The target is the transcriptional regulator MraZ from Chloroflexota, possibly a single domain of it. The binder is a nanobody, numbered sequentially along its chain.

Target sequence: MFIGTFEHNIDEKSRITLPVKFREQLSDGAYIIGGFDRNLIILPSAKFDALAKKVNALSLGDPEARDLQRRIFEHASEVEFDKSGRFILPPTLRKLAHLDNEVTVVGTGEKIEIWSPSLLAEKDARFDEPNAAAELASKYDLSF

Starting nanobody: EVQLVESGGGLVQAGGSLRLSCVASGIDLSKSGNAWYRQPPGNERDWVATIFREYTVYADSVKGRFTVSRDNAKNTLYLQMNSLEPEDTATYYCWDGLYDIWGQGTLVTVSS

The two are predicted to dock like this:
Amino acid sequence: MFIGTFEHNIDEKSRITLPVKFREQLSDGAYIIGGFDRNLIILPSAKFDALAKKVNALSLGDPEARDLQRRIFEHASEVEFDKSGRFILPPTLRKLAHLDNEVTVVGTGEKIEIWSPSLLAEKDARFDEPNAAAELASKYDLSF
Amino acid sequence: EVQLVESGGGLVQAGGSLRLSCVASGIDLSKSGNAWYRQPPGNERDWVATIFREYTVYADSVKGRFTVSRDNAKNTLYLQMNSLEPEDTATYYCWDGLYDIWGQGTLVTVSS
């Protein structure tokens, strides 16, 4: 269960670490992929394998399904932590998520997201309006 | 240093087959998504096929005729091209999706 928001930096060798509590849940391996919101997604290997099977089972006659398959698989990479708990963030993934030196690492339950801090702020700006969060929650039948 | 080198192009008659190879050095192809692209004469580079682990996806124009595969022991990406048509004439490139690295290409000419 990945919960919380953390600020981290990418070093001059394109290496990044994750919060200790997130890394502990990745001891059986992890994969990183391009996300759906100009971000990146890190999944434990079991979750990635489940996702990959679902994506691979999509109808091959549907052009949009093929675009999704291509997007996910062509940017996928195994996450390999070094002795210090860092991994190399490949250049293509940095470009895809518009990452410079600073990143925001977000736990969203079963996955980890990596964001440009400014792009995350843009995404979250919708919640500056009164009732925006309540409206979104009601769309999915959530009560608070 | 990362390098991708294509080979196996040539002249082939329509209906024929050809197998392209892409040998990688400096990266481990088994850890990343890889693709074949092609550039027909006077045109832009078009996507052909993608592979990651056991997962493959193909452009509509080549599906059922082309097969992408990888030999991890040789660090080599392959494109098996069957039932070739004159419109398959192009320079074929391999590509690594994590490092955005291209090979120099191999020319395939399909005569009618």

The site on MraZ is largely helical, with aromatic F48 and F73 and charged D49, R66, R70 and E74. It extends to strand residue Y31 and loop residues A76 to E78, E80 and P90. All structures and binding outcomes here come from computed models, not measurements. Each variant is compared with the reference, the best design so far.

## Variant 1: S32D, Y99H

In silico, S32D with Y99H should lower affinity. In CDR1, D32 only grazes target A76 and S77. In CDR3, H99 gives up the tyrosine's packing on target P91, and binder L98 and D100 each lose a backbone hydrogen bond to target T92. The loosened CDR3 may explain the drop.

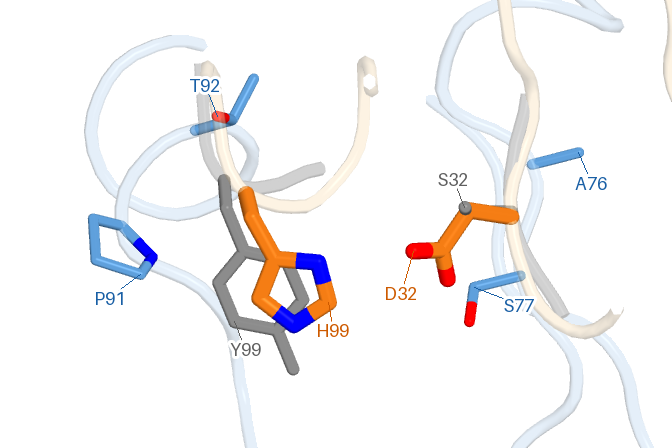
S32D and Y99H near target A76, S77, P91 and T92, with old side chains gray, new ones orange and target residues blue. Each close-up shows one of several predicted models, with close polar atoms joined by dashes; the text goes by what most predictions agree on, which may be fewer bonds.

## Variant 2: R53F, L98T

Predicted affinity for the R53F, L98T variant goes down. In CDR2, F53 still packs on target Y31 but cannot make the arginine's hydrogen bond to it or its salt bridge with target D49. T98 trades packing on target H75, S77 and L93 for a hydrogen bond to S77. Contacts gained elsewhere apparently do not compensate.

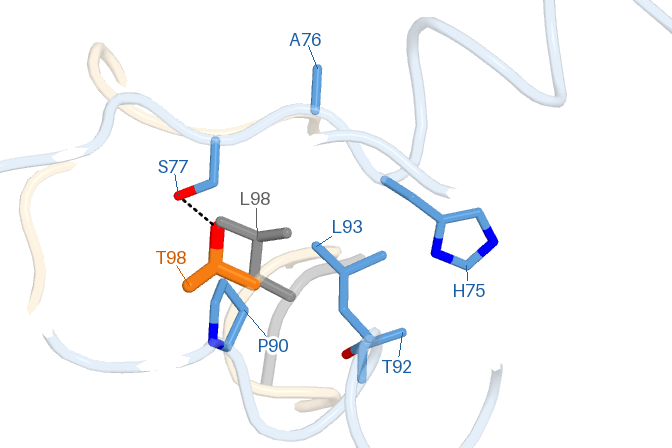
L98T beside target H75, S77, P90, T92 and L93.

## Variant 3: F52T, D100Y

Introduced together, F52T and D100Y are a large predicted setback for binding. No reliable pose emerges. In the reference, binder F52 lies against target Y31, F48, F73 and A76, a patch threonine is probably too small to cover. Binder D100 also supplies a salt bridge to target K95 that tyrosine cannot.

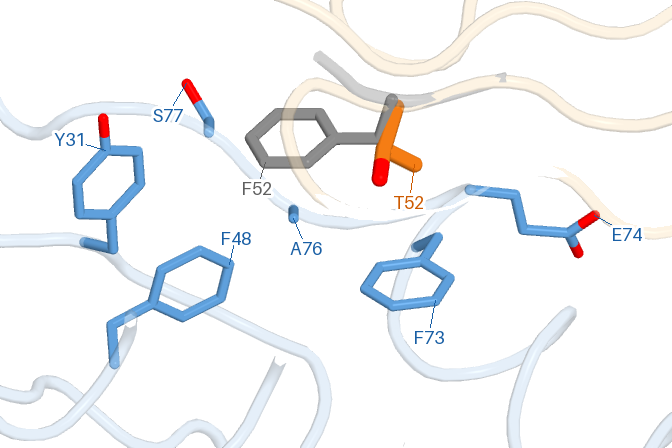
F52T laid onto the earlier pose, near target Y31, F48, F73 and A76.

## Variant 4: K31F

The K31F variant has much lower predicted affinity than the reference. The model cannot place it with confidence. Binder K31 forms salt bridges with target E78 and E80, so this single replacement suggests that the acidic pair needs a positive partner.

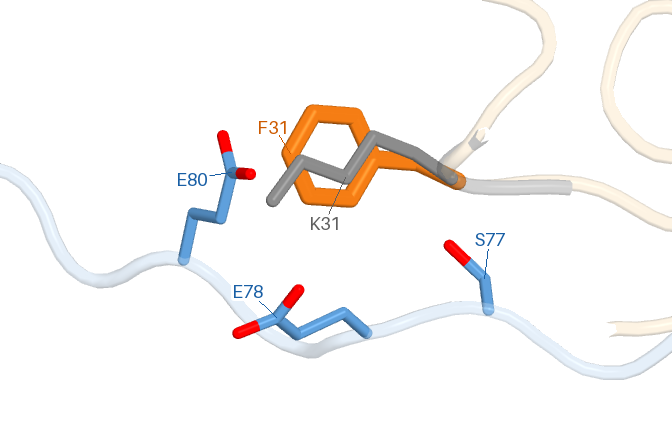
K31F laid onto the earlier pose, near target S77, E78 and E80.

## Variant 5: A35I, W95R

In silico, A35I with W95R should raise affinity. Binder I35 packs on target E74, which alanine did not reach, while R95 gives up the tryptophan's packing there and finds no steady partner. Binder T50 gains a hydrogen bond to E74 and K31 a backbone one to target E78, though D100 loses its bond to target T92. Credit cannot be divided, and both replacements enter the reference.

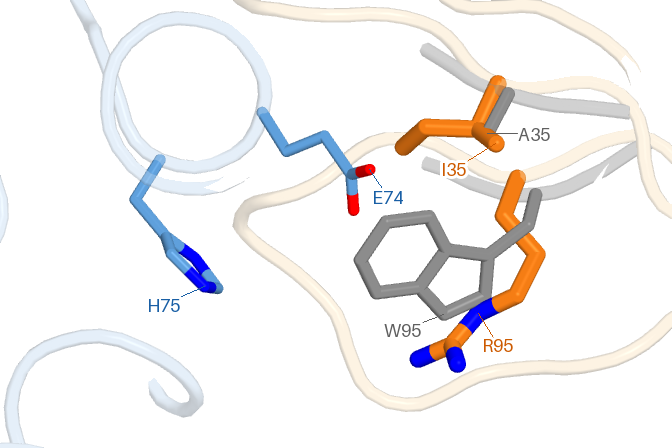
A35I and W95R beside target E74 and H75.

## Variant 6: F52I, R53H

Predicted affinity for the F52I, R53H variant falls sharply. No dependable pose is found. Isoleucine removes the binder's ring from the target's aromatic patch, and the shorter, mostly neutral histidine is unlikely to preserve the salt bridge to target D49.

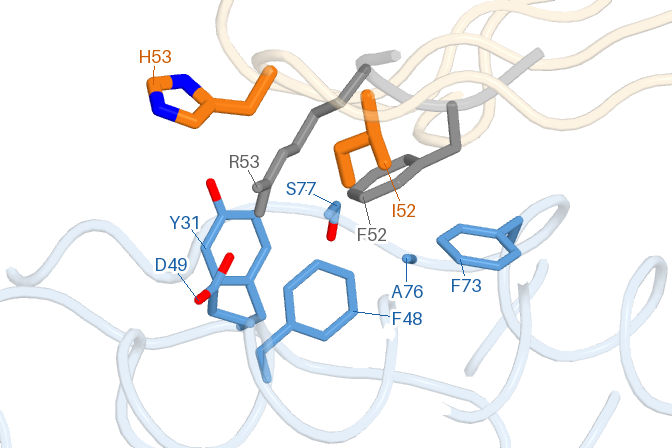
F52I and R53H near target Y31, F48, D49 and F73.

## Variant 7: F52M, L98S

In this binder, F52M with L98S is expected to be a major setback for binding. The pose is again uncertain. Methionine is hydrophobic but lacks a flat face for the target's rings, and serine offers little to replace leucine's packing around target P90. Either could contribute.

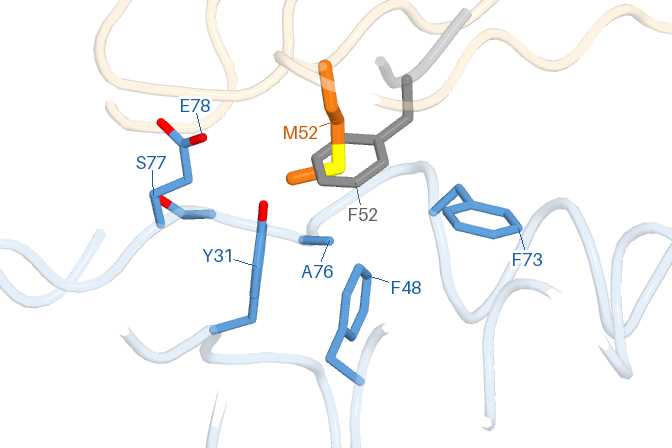
F52M near target Y31, F48, F73 and A76.

## Variant 8: L98M

Against the reference, L98M has higher predicted affinity. M98 keeps the packing on target S77 and P90 and the backbone bonds to T92, but leaves H75 and L93. Binder S32 now packs on target S77 and V57 on F73, while T50 and Y99 each lose a hydrogen bond. An unbranched side chain may let the binder settle better, although the contacts are mixed. L98M is carried forward.

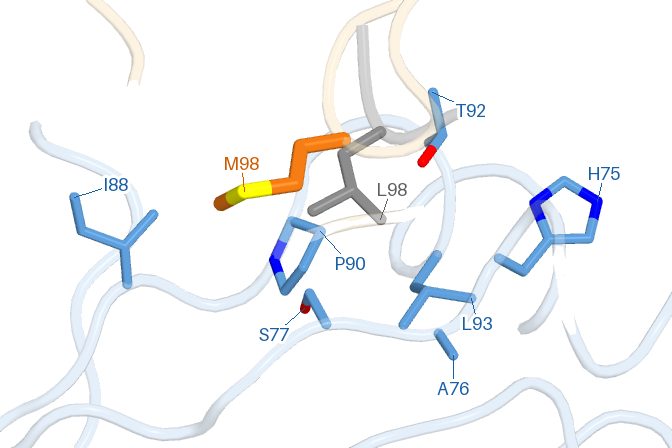
L98M among target H75, S77, P90, T92 and L93.

## Variant 9: Y58L, M98K

In silico, Y58L with M98K should leave affinity about the same. Binder position 58 only brushes target R66 with either residue. K98 reproduces methionine's contacts with target S77, P90 and T92, suggesting that a long chain with a charged tip also fits. The reference stands.

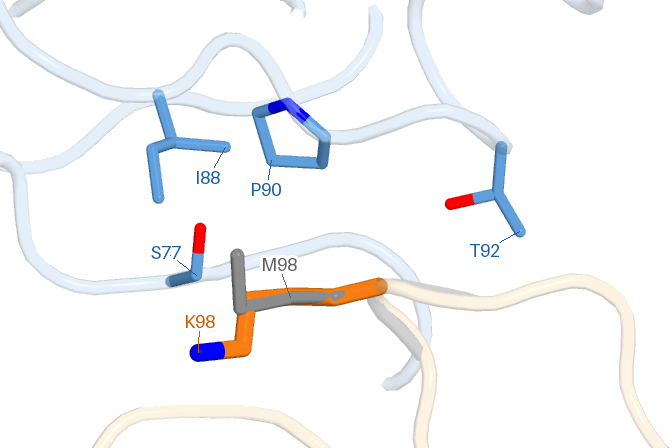
M98K beside target S77, P90 and T92.

## Variant 10: G33A, I35A

Predicted affinity for the G33A, I35A variant drops. Binder A33 keeps the backbone bond to target A76 and adds packing on E74, while A35 loses its hold on E74. Binder T50, F52 and V57 all lose contact with target F73, which probably outweighs new contacts at target S77 and T92.

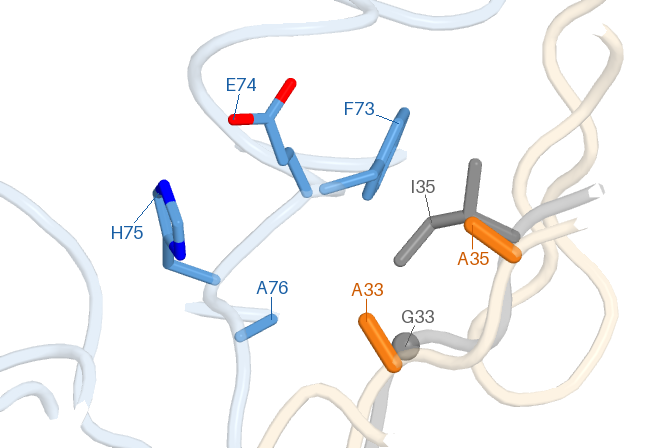
G33A and I35A near target F73, E74 and A76.

## Variant 11: F52N, Y99I

Together, F52N and Y99I are a severe setback for predicted binding. The complex has no convincing pose. Polar asparagine is a poor chemical match for the target's aromatic patch, and isoleucine removes the ring that rests on target P91.

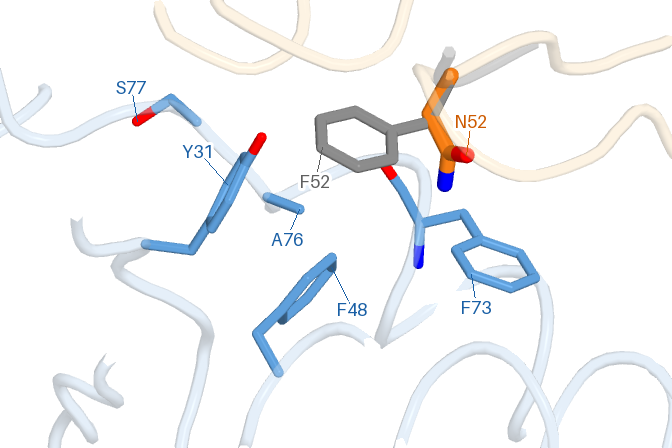
F52N laid onto the earlier pose, near target Y31, F48 and F73.

## Variant 12: G33D, D100N

The G33D, D100N variant has far lower computed affinity than the reference. It cannot be positioned reliably. Binder G33 sits close enough to pair backbones with target A76, so aspartate may crowd that spot and repel nearby target E74. N100 also lacks the charge for a salt bridge with target K95.

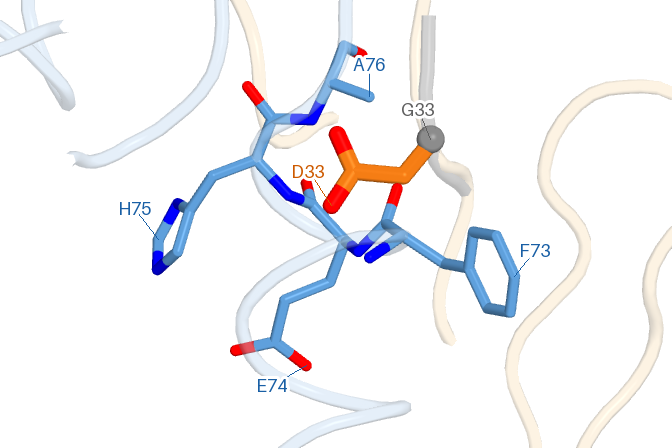
G33D laid onto the earlier pose, near target E74, H75 and A76.

## Variant 13: F52I

In silico, F52I alone should lower affinity. I52 still packs on target F48, F73 and A76 but no longer reaches Y31, and binder R53 loses its hydrogen bond to that tyrosine. The phenylalanine ring seems both to span the patch and to support its neighbor's contact.

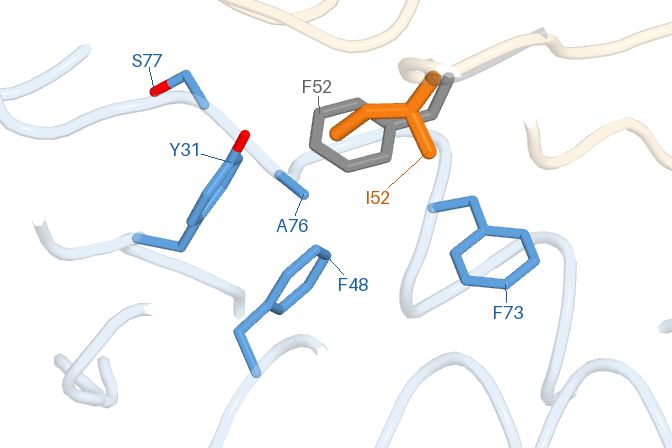
F52I against target Y31, F48, F73 and A76.

## Variant 14: Y55F, Y99R

Predicted affinity for the Y55F, Y99R variant declines. In CDR2, F55 retains the tyrosine's packing on target A52, N56 and F73. R99 exchanges packing on target P91 for a backbone bond to T92. Binder V57 leaves target F73, but K31 and M98 gain contacts, so the cause is unclear.

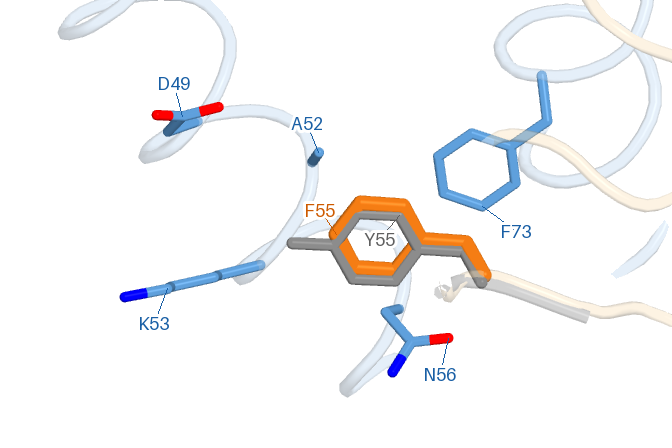
Y55F beside target A52, N56 and F73.

## Variant 15: G97L, Y99K

Introduced into this binder, G97L and Y99K are a large predicted setback. The nanobody adopts a different pose. Where binder G97 made a backbone bond to target T92, L97 packs on target Q69, R70 and F73, and K99 has no lasting contact. The original arrangement may have no room for leucine.

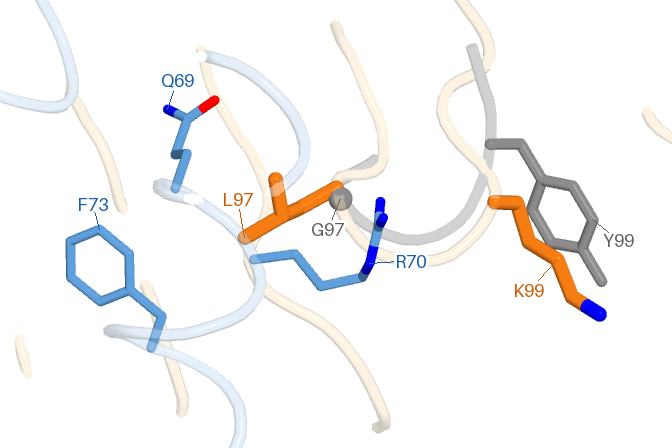
G97L and Y99K, with the old binder laid onto the new pose, and target Q69, R70 and F73.

## Variant 16: N34Q, M98R

The N34Q, M98R variant has higher predicted affinity than the reference. Binder position 34 makes no steady target contact before or after, and R98 keeps methionine's contacts with target S77, P90 and T92. Binder T50 regains its hydrogen bond to target E74 but stops packing on F73. These contacts do little to explain the gain. Both replacements join the reference.

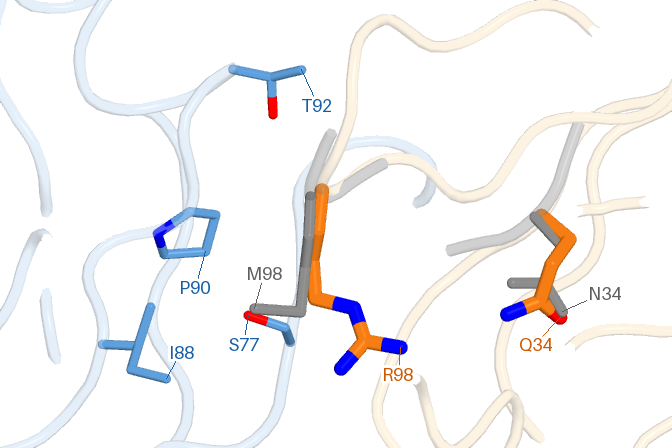
N34Q and M98R, with target S77, P90 and T92.

## Variant 17: G97N, R98M

In silico, G97N with R98M should greatly lower affinity. N97 adds hydrogen bonds to the backbone of target E74 and A76, but M98 loses its bonds to T92 and its packing on S77. Binder S32, T50 and V57 also lose contacts. Methionine fitted at 98 earlier, so the likelier cause is the new side chain at 97 displacing the loop.

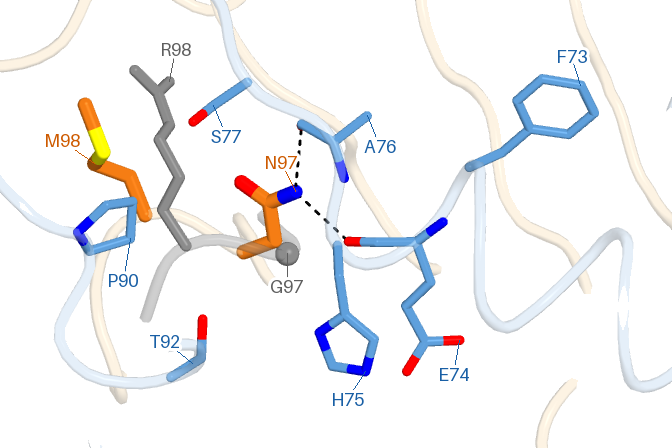
G97N and R98M near target E74, A76, S77, P90 and T92.

## What MraZ wants from a binder

Variant 16 is the best design. It carries N34Q, A35I, W95R and L98R, with a confidently modelled interface and far better predicted binding than the start.

Final nanobody: EVQLVESGGGLVQAGGSLRLSCVASGIDLSKSGQIWYRQPPGNERDWVATIFREYTVYADSVKGRFTVSRDNAKNTLYLQMNSLEPEDTATYYCRDGRYDIWGQGTLVTVSS

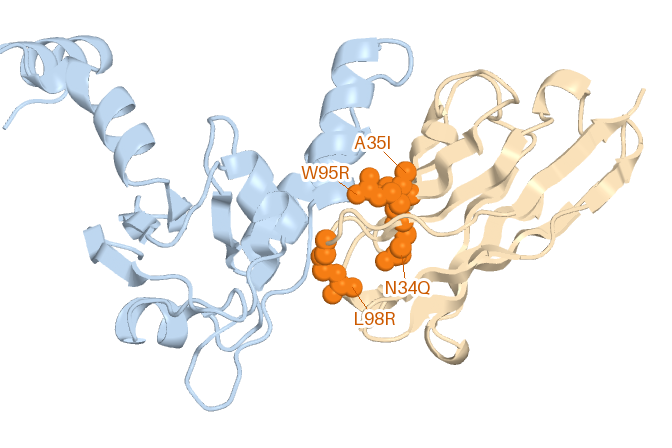
The final complex, with the target pale blue, the binder pale orange and side chains that differ from the start as orange spheres.

In CDR1, the predictions favor a positive residue at 31 facing target E78 and E80, glycine at 33 against target A76, and I35 on target E74, in company with R95.

In CDR2, they favor phenylalanine at 52 across the target's aromatic patch and arginine at 53 for target Y31 and D49. Binder Y55 and V57 complete the cover of target F73, while framework W47 and D60 meet target R70 and R66.

In CDR3, they favor glycine at 97 and a long, unbranched side chain at 98, both bonding to target T92 through the backbone, with tyrosine at 99 on target P91.

They argue against removing the charge at binder 31 or the ring at 52, each costly alone. Variants that add side chains at 33 or 97, or replace R53 or Y99, also fare worse, though that evidence comes only from paired replacements.